# Designing a nanobody against an IclR family regulator

The target was an IclR family transcriptional regulator from Devosiaceae.

Target sequence: MATQLNNSVSKAFDILRLLGRGRQRVSAADVVRELGMNAITAHRFLKTLEAEGALVQVSKGSFRLGYMLVDLGDRALEQDRLGQLMQPLLEEITGDLKEASMATIYQIGMVVCVARAMPQRSLSVDIRVGDRLEAYCTAHGKMWLAHVSPREREKYLSSLKFEAFTNRTITARAELEEEIELSRQRGFSYNMGEREEGITAIAVPVLTSGGRMVAGLSMFGPTSRINRDTLDSAIDRLKSAACEASVLLYGKGLAE

Starting nanobody: QVQLQESGGGLVQAGGSLRLSCAASGNISDSDFMGWYRQAPGKEREFVASINGGGTALYADSVKGRFTISRDNAKNTVYLQMNSLKPEDTAVYYCAVKPNFLGSSFEPDTYWGQGTQVTVSS

All structures and binding changes described here came from computational prediction, and none was measured.

## The CDR3 loop

The first design changed K to R at position 98 and F to Y at position 106 (numbered straight along the chain, not by an antibody scheme), and it was a poorer predicted binder. K98 had formed salt bridges with target E178 and E179, while F106 lay against target M192, I226, N227, R228 and L231. Arginine has a broader charged tip and tyrosine adds a hydroxyl, so either might have fitted badly, but the variant could not be placed reliably. The starting nanobody remained the parent sequence.

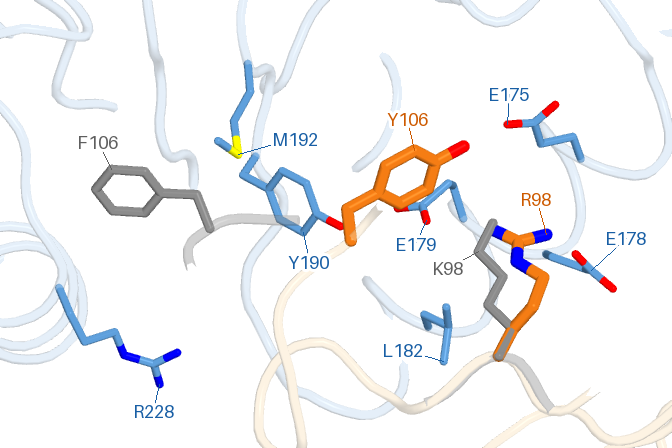
K to R at position 98 and F to Y at position 106, overlaid on the earlier pose, with old side chains in gray, new ones in orange and target residues, including E178, E179 and M192, in blue. These views use one predicted model apiece and draw its polar contacts as dashes; the text goes by what most predictions agree on, which may be fewer bonds.

Mutating E to S at position 107 decreased predicted affinity. The glutamate had paired with target R168, a salt bridge that short, neutral serine cannot make. That loss is a plausible cause, although the new binding mode was uncertain.

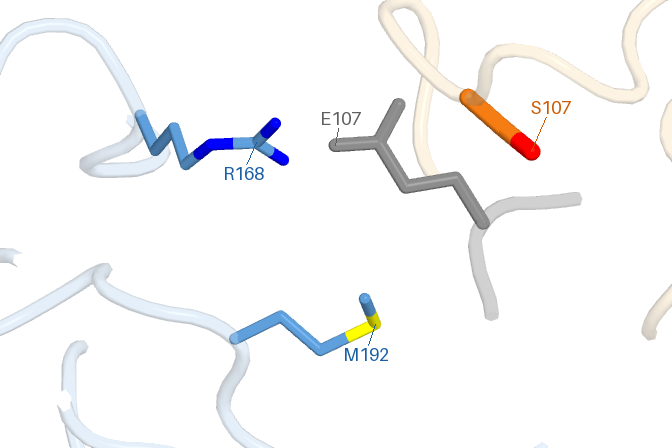
E to S at position 107, overlaid on the earlier pose near target R168 and M192.

Changing F to Q at position 101 was predicted to strengthen binding. The phenylalanine had only grazed target R228, and the glutamine made no lasting contact, so the contacts don't explain the gain. A polar side chain may simply suit a position that buries so little. This became the parent sequence.

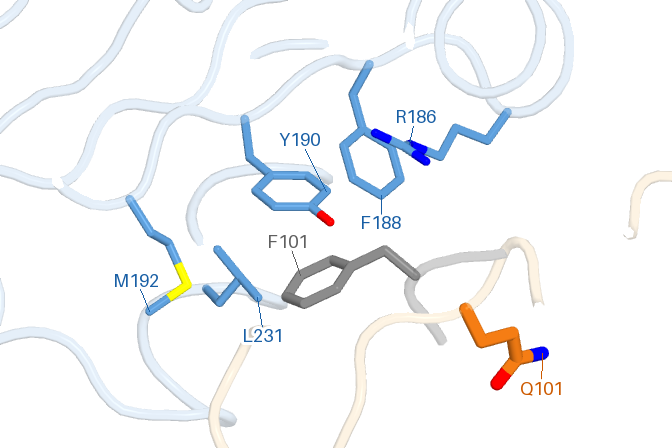
F to Q at position 101, with target R186, F188 and Y190.

With N to G at position 100, predicted affinity was essentially unchanged. N100 had rested against target L182 and hydrogen-bonded to target R186. Glycine gave up the first contact but reached R186 through a backbone hydrogen bond, which may be why the side chain was dispensable. The parent sequence kept its asparagine.

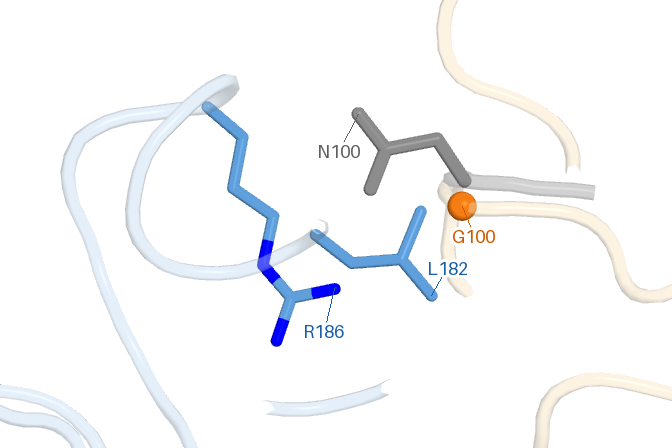
N to G at position 100, beside target L182 and R186.

## Across the three CDRs

Combining S to D at position 31 with N to G at position 100 gave a much poorer predicted binder, with no dependable pose. Since the glycine alone had been neutral, suspicion falls on the aspartate, at least in this pairing. S31, in CDR1, had touched target Q185 on a helix rich in glutamates, where another negative charge could be repelled.

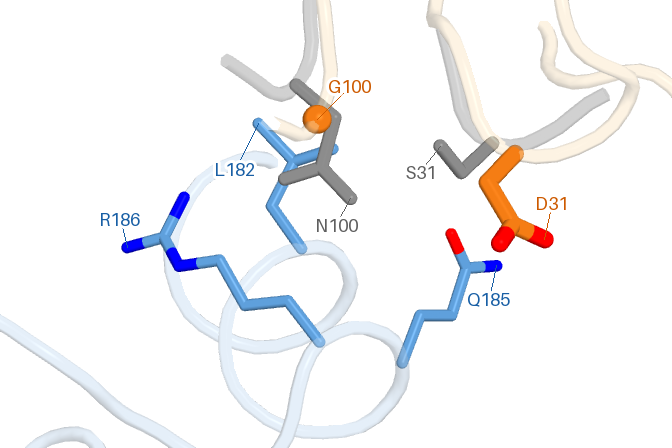
S to D at position 31 and N to G at position 100, with target L182, Q185 and R186.

Predicted affinity fell sharply with K to R at position 98 and P to M at position 108. In the parent sequence, K98 paired with target E178 and lay along L182, while P108 brushed target Y190. The variant's placement was unclear. Both designs carrying R98 had now lost ground, but replacing a rigid proline could also have loosened CDR3.

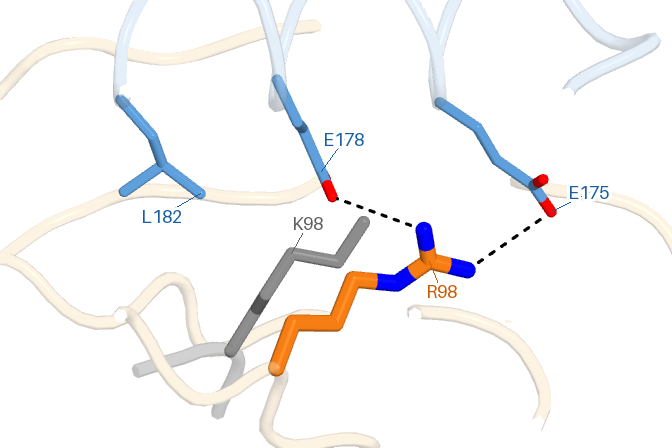
K to R at position 98, with target E175, E178 and L182.

The design with N to S at position 52 and F to V at position 106 was predicted to bind far more weakly. N52, in CDR2, had only skimmed target E181 and Q185, whereas F106 covered target M192, N227, R228 and L231. Short, branched valine might not span that patch, though with two mutations and an unresolved pose this remains a guess.

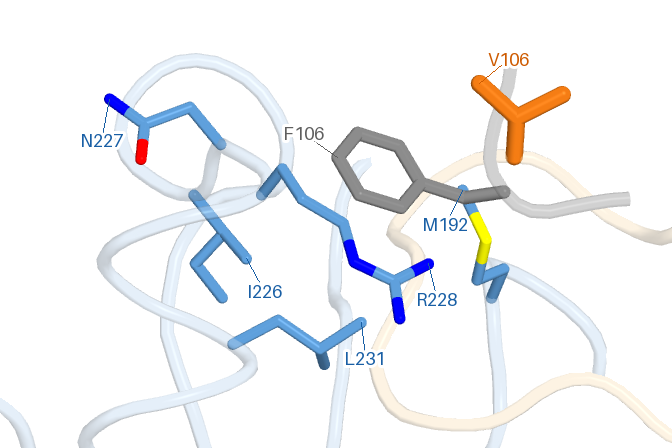
F to V at position 106, overlaid on the earlier pose near target M192, N227, R228 and L231.

Changing S to T at position 31 and L to A at position 58 was predicted to weaken binding greatly, and no trustworthy complex emerged. S31 had met target Q185, and L58, in CDR2, had leaned on target E177 and E178. Glutamates have nonpolar stems that a leucine can cover, and alanine may have been too small to do so. The threonine's share was not tested separately.

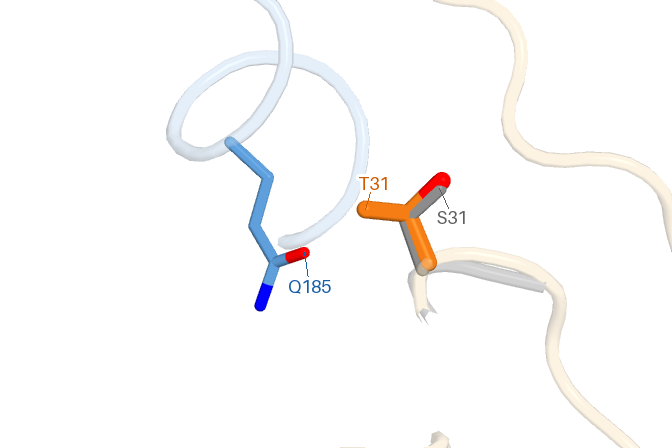
S to T at position 31, overlaid on the earlier pose beside target Q185.

## The two ends of CDR3

Together, F to M at position 106 and D to L at position 109 increased predicted affinity. Methionine, long and flexible, touched the same target residues as phenylalanine had: M192, N227, R228 and L231. Position 109 had no stable contact before or after, although the mutation removed a negative charge from a binder facing an acidic helix. Elsewhere, N100 gained a hydrogen bond to the backbone of target L182, and E107 lost its salt bridge to target R168. Neither mutation could be credited alone, and both entered the parent sequence.

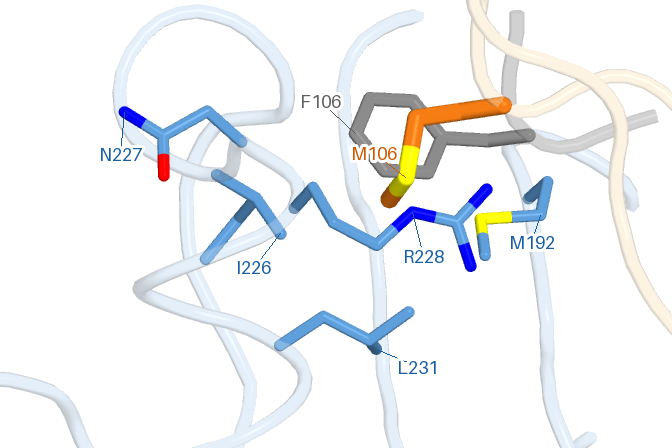
F to M at position 106, with target M192, N227, R228 and L231.

Mutating K to Y at position 98 produced a far poorer predicted binder that could not be positioned with confidence. Lysine had offered a charge to target E178 and a slim hydrocarbon stem to L182. Tyrosine replaces both with a bulky, neutral ring.

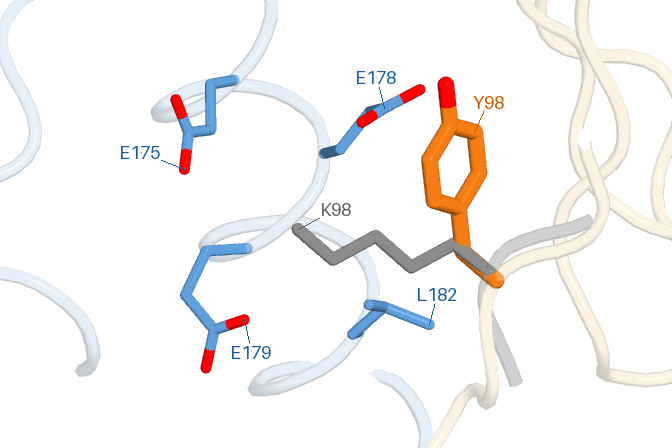
K to Y at position 98, overlaid on the earlier pose near target E178, E179 and L182.

With K to T at position 98, predicted affinity also dropped steeply, again without a reliable pose. Threonine has neither the charge for target E178 nor the length to lie along L182. Taken with the tyrosine and arginine designs, this suggests that the site prefers lysine's combination of charge, reach and slender shape.

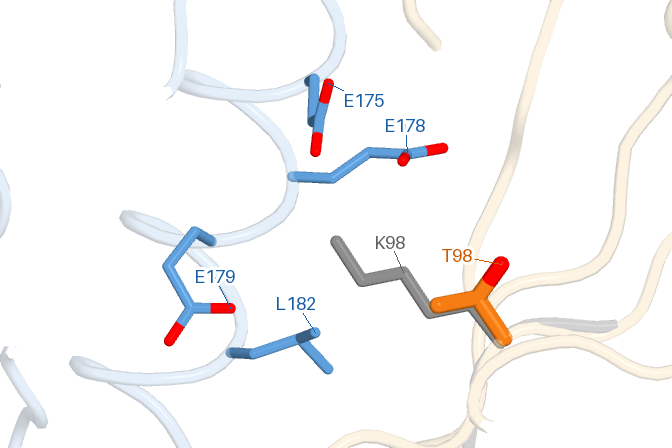
K to T at position 98, overlaid on the earlier pose near target E178, E179 and L182.

## Along the target helix at E178

Changing S to L at position 50 and N to K at position 52 was predicted to weaken binding severely. S50, in CDR2, had hydrogen-bonded to target E178, which a leucine side chain cannot do. Lysine might seem a good partner for target E181, which N52 had grazed, but it is also much longer than asparagine. The pose was too uncertain to separate these effects.

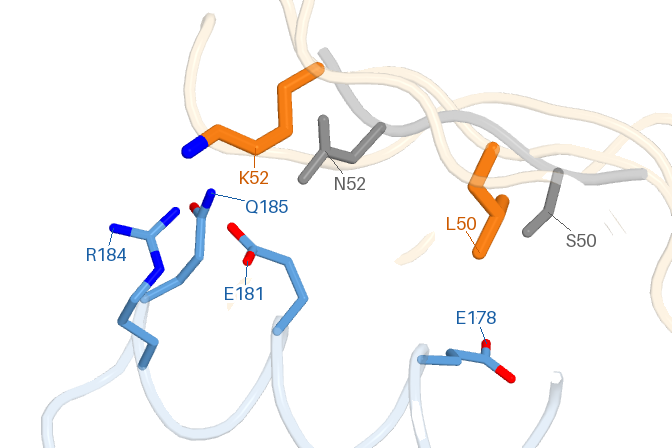
S to L at position 50 and N to K at position 52, with target E178, E181, R184 and Q185.

The pairing of S to T at position 31 with S to H at position 50 left predicted affinity about the same. T31 kept the contact with target Q185, while H50 preserved the hydrogen bond to target E178 and also pressed against it. Framework residue F47 picked up a contact with target E175. Position 50 could evidently hold a larger residue, so hydrogen bonding may matter more there than size. The tolerance of T31 also hinted that A58 had been the problem earlier. Neither mutation was kept.

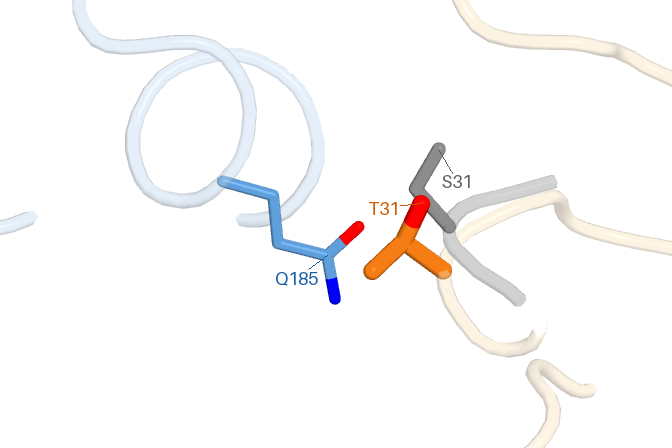
S to T at position 31, beside target Q185.

A design with F to I at position 33 and P to E at position 99 was a much poorer predicted binder, with no clear binding mode. The ring of F33, in CDR1, had spread over target E178, E181 and L182, while P99 had just reached L182. Isoleucine offers less flat surface, and glutamate brings negative charge toward an acidic helix. Either could have contributed.

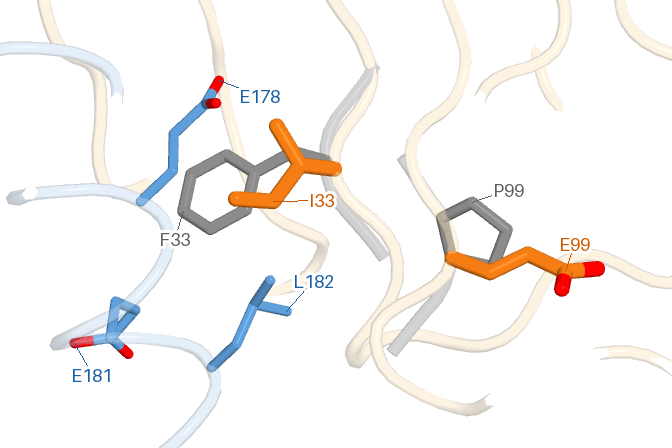
F to I at position 33 and P to E at position 99, overlaid on the earlier pose near target E178, E181 and L182.

Predicted affinity decreased with L to M at position 58. Methionine still lay against target E177 and E178, but the binder's S31 lost touch with target Q185. The unbranched side chain may have seated the nanobody a little differently along the helix.

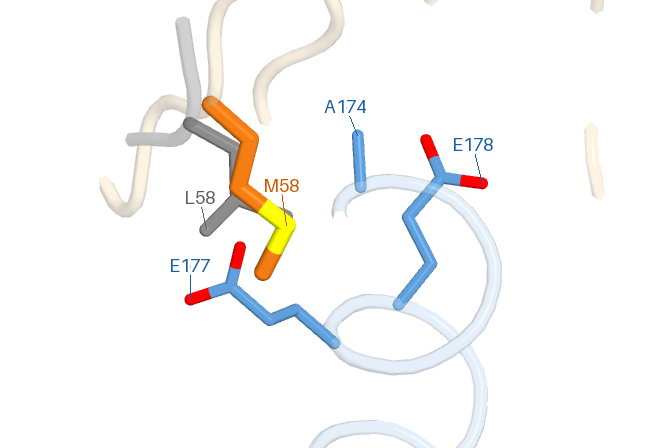
L to M at position 58, with target A174, E177 and E178.

## CDR3 near target Y190, and CDR2 near E177

Changing P to K at position 99 and L to I at position 102 made a better predicted binder. L102 had contacted target Y190 and formed a backbone hydrogen bond to target R228. Isoleucine kept both and also reached target F188 and L231, engaging more of that hydrophobic patch. K99, like the proline, only grazed target L182, though its charge may suit the acidic surroundings.

The interface shifted elsewhere too. Framework Y37 gained a hydrogen bond to target E175, F47 came against the same glutamate, and the M106 backbone bonded to target Y190. N100 lost its hydrogen bonds to target L182 and R186. The gain belonged to the two mutations jointly, and both joined the parent sequence.

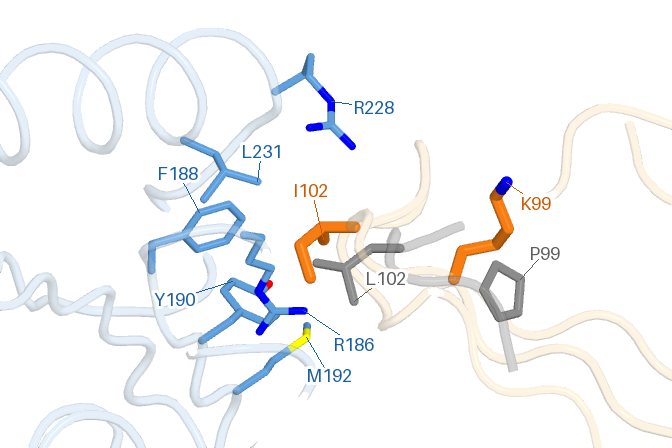
P to K at position 99 and L to I at position 102, with target F188, Y190, R228 and L231.

Mutating L to I at position 58 made little difference to predicted affinity. Isoleucine retained target E177 and E178 and added A174, but Y37 and F47 lost their contacts with target E175, perhaps cancelling any benefit. Leucine stayed.

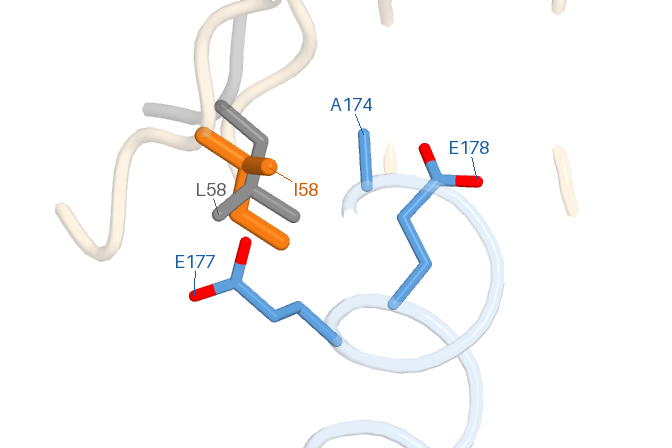
L to I at position 58, with target A174, E177 and E178.

## What this target wants

The best design carried K99, Q101, I102, M106 and L109. It was a far better predicted binder than the starting nanobody, with a confidently modelled interface.

Final nanobody: QVQLQESGGGLVQAGGSLRLSCAASGNISDSDFMGWYRQAPGKEREFVASINGGGTALYADSVKGRFTISRDNAKNTVYLQMNSLKPEDTAVYYCAVKKNQIGSSMEPLTYWGQGTQVTVSS

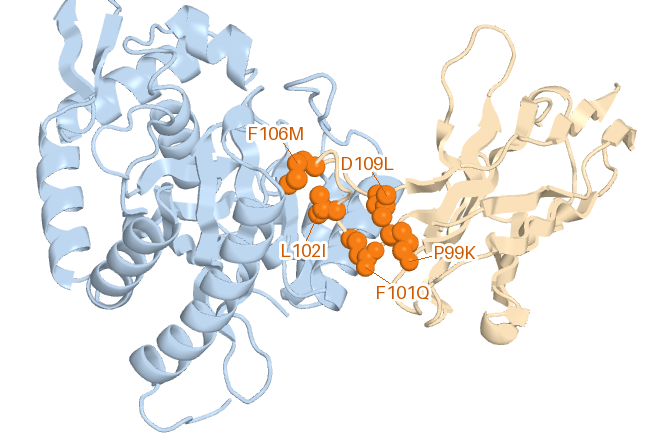
The final complex, with the target in pale blue, the binder in pale orange and side chains that differ from the start as orange spheres.

The predictions favor a binder that surrounds target E178. That means lysine at position 98 for the salt bridge, a hydrogen-bonding side chain at 50, and a branched hydrophobe such as leucine or isoleucine at 58. F33 covered the same helix, a small neutral residue at 31 met target Q185, and framework Y37 and F47 engaged target E175.

On the neighboring patch of target F188, Y190, R228 and L231, the predictions favor sizeable nonpolar side chains, with I102 and M106 supported by backbone hydrogen bonds. Glutamate at 107 looks worth keeping, since its salt bridge to target R168 was present again in the final model. Position 101 did better with glutamine than with phenylalanine, and position 100 managed without a side chain.

The clearest things to avoid are replacing K98, or putting serine at 107 or methionine at 58. Paired mutations gave less direct warnings against acidic residues at 31 and 99, a nonpolar residue at 50, and smaller side chains at 33, 58 and 106.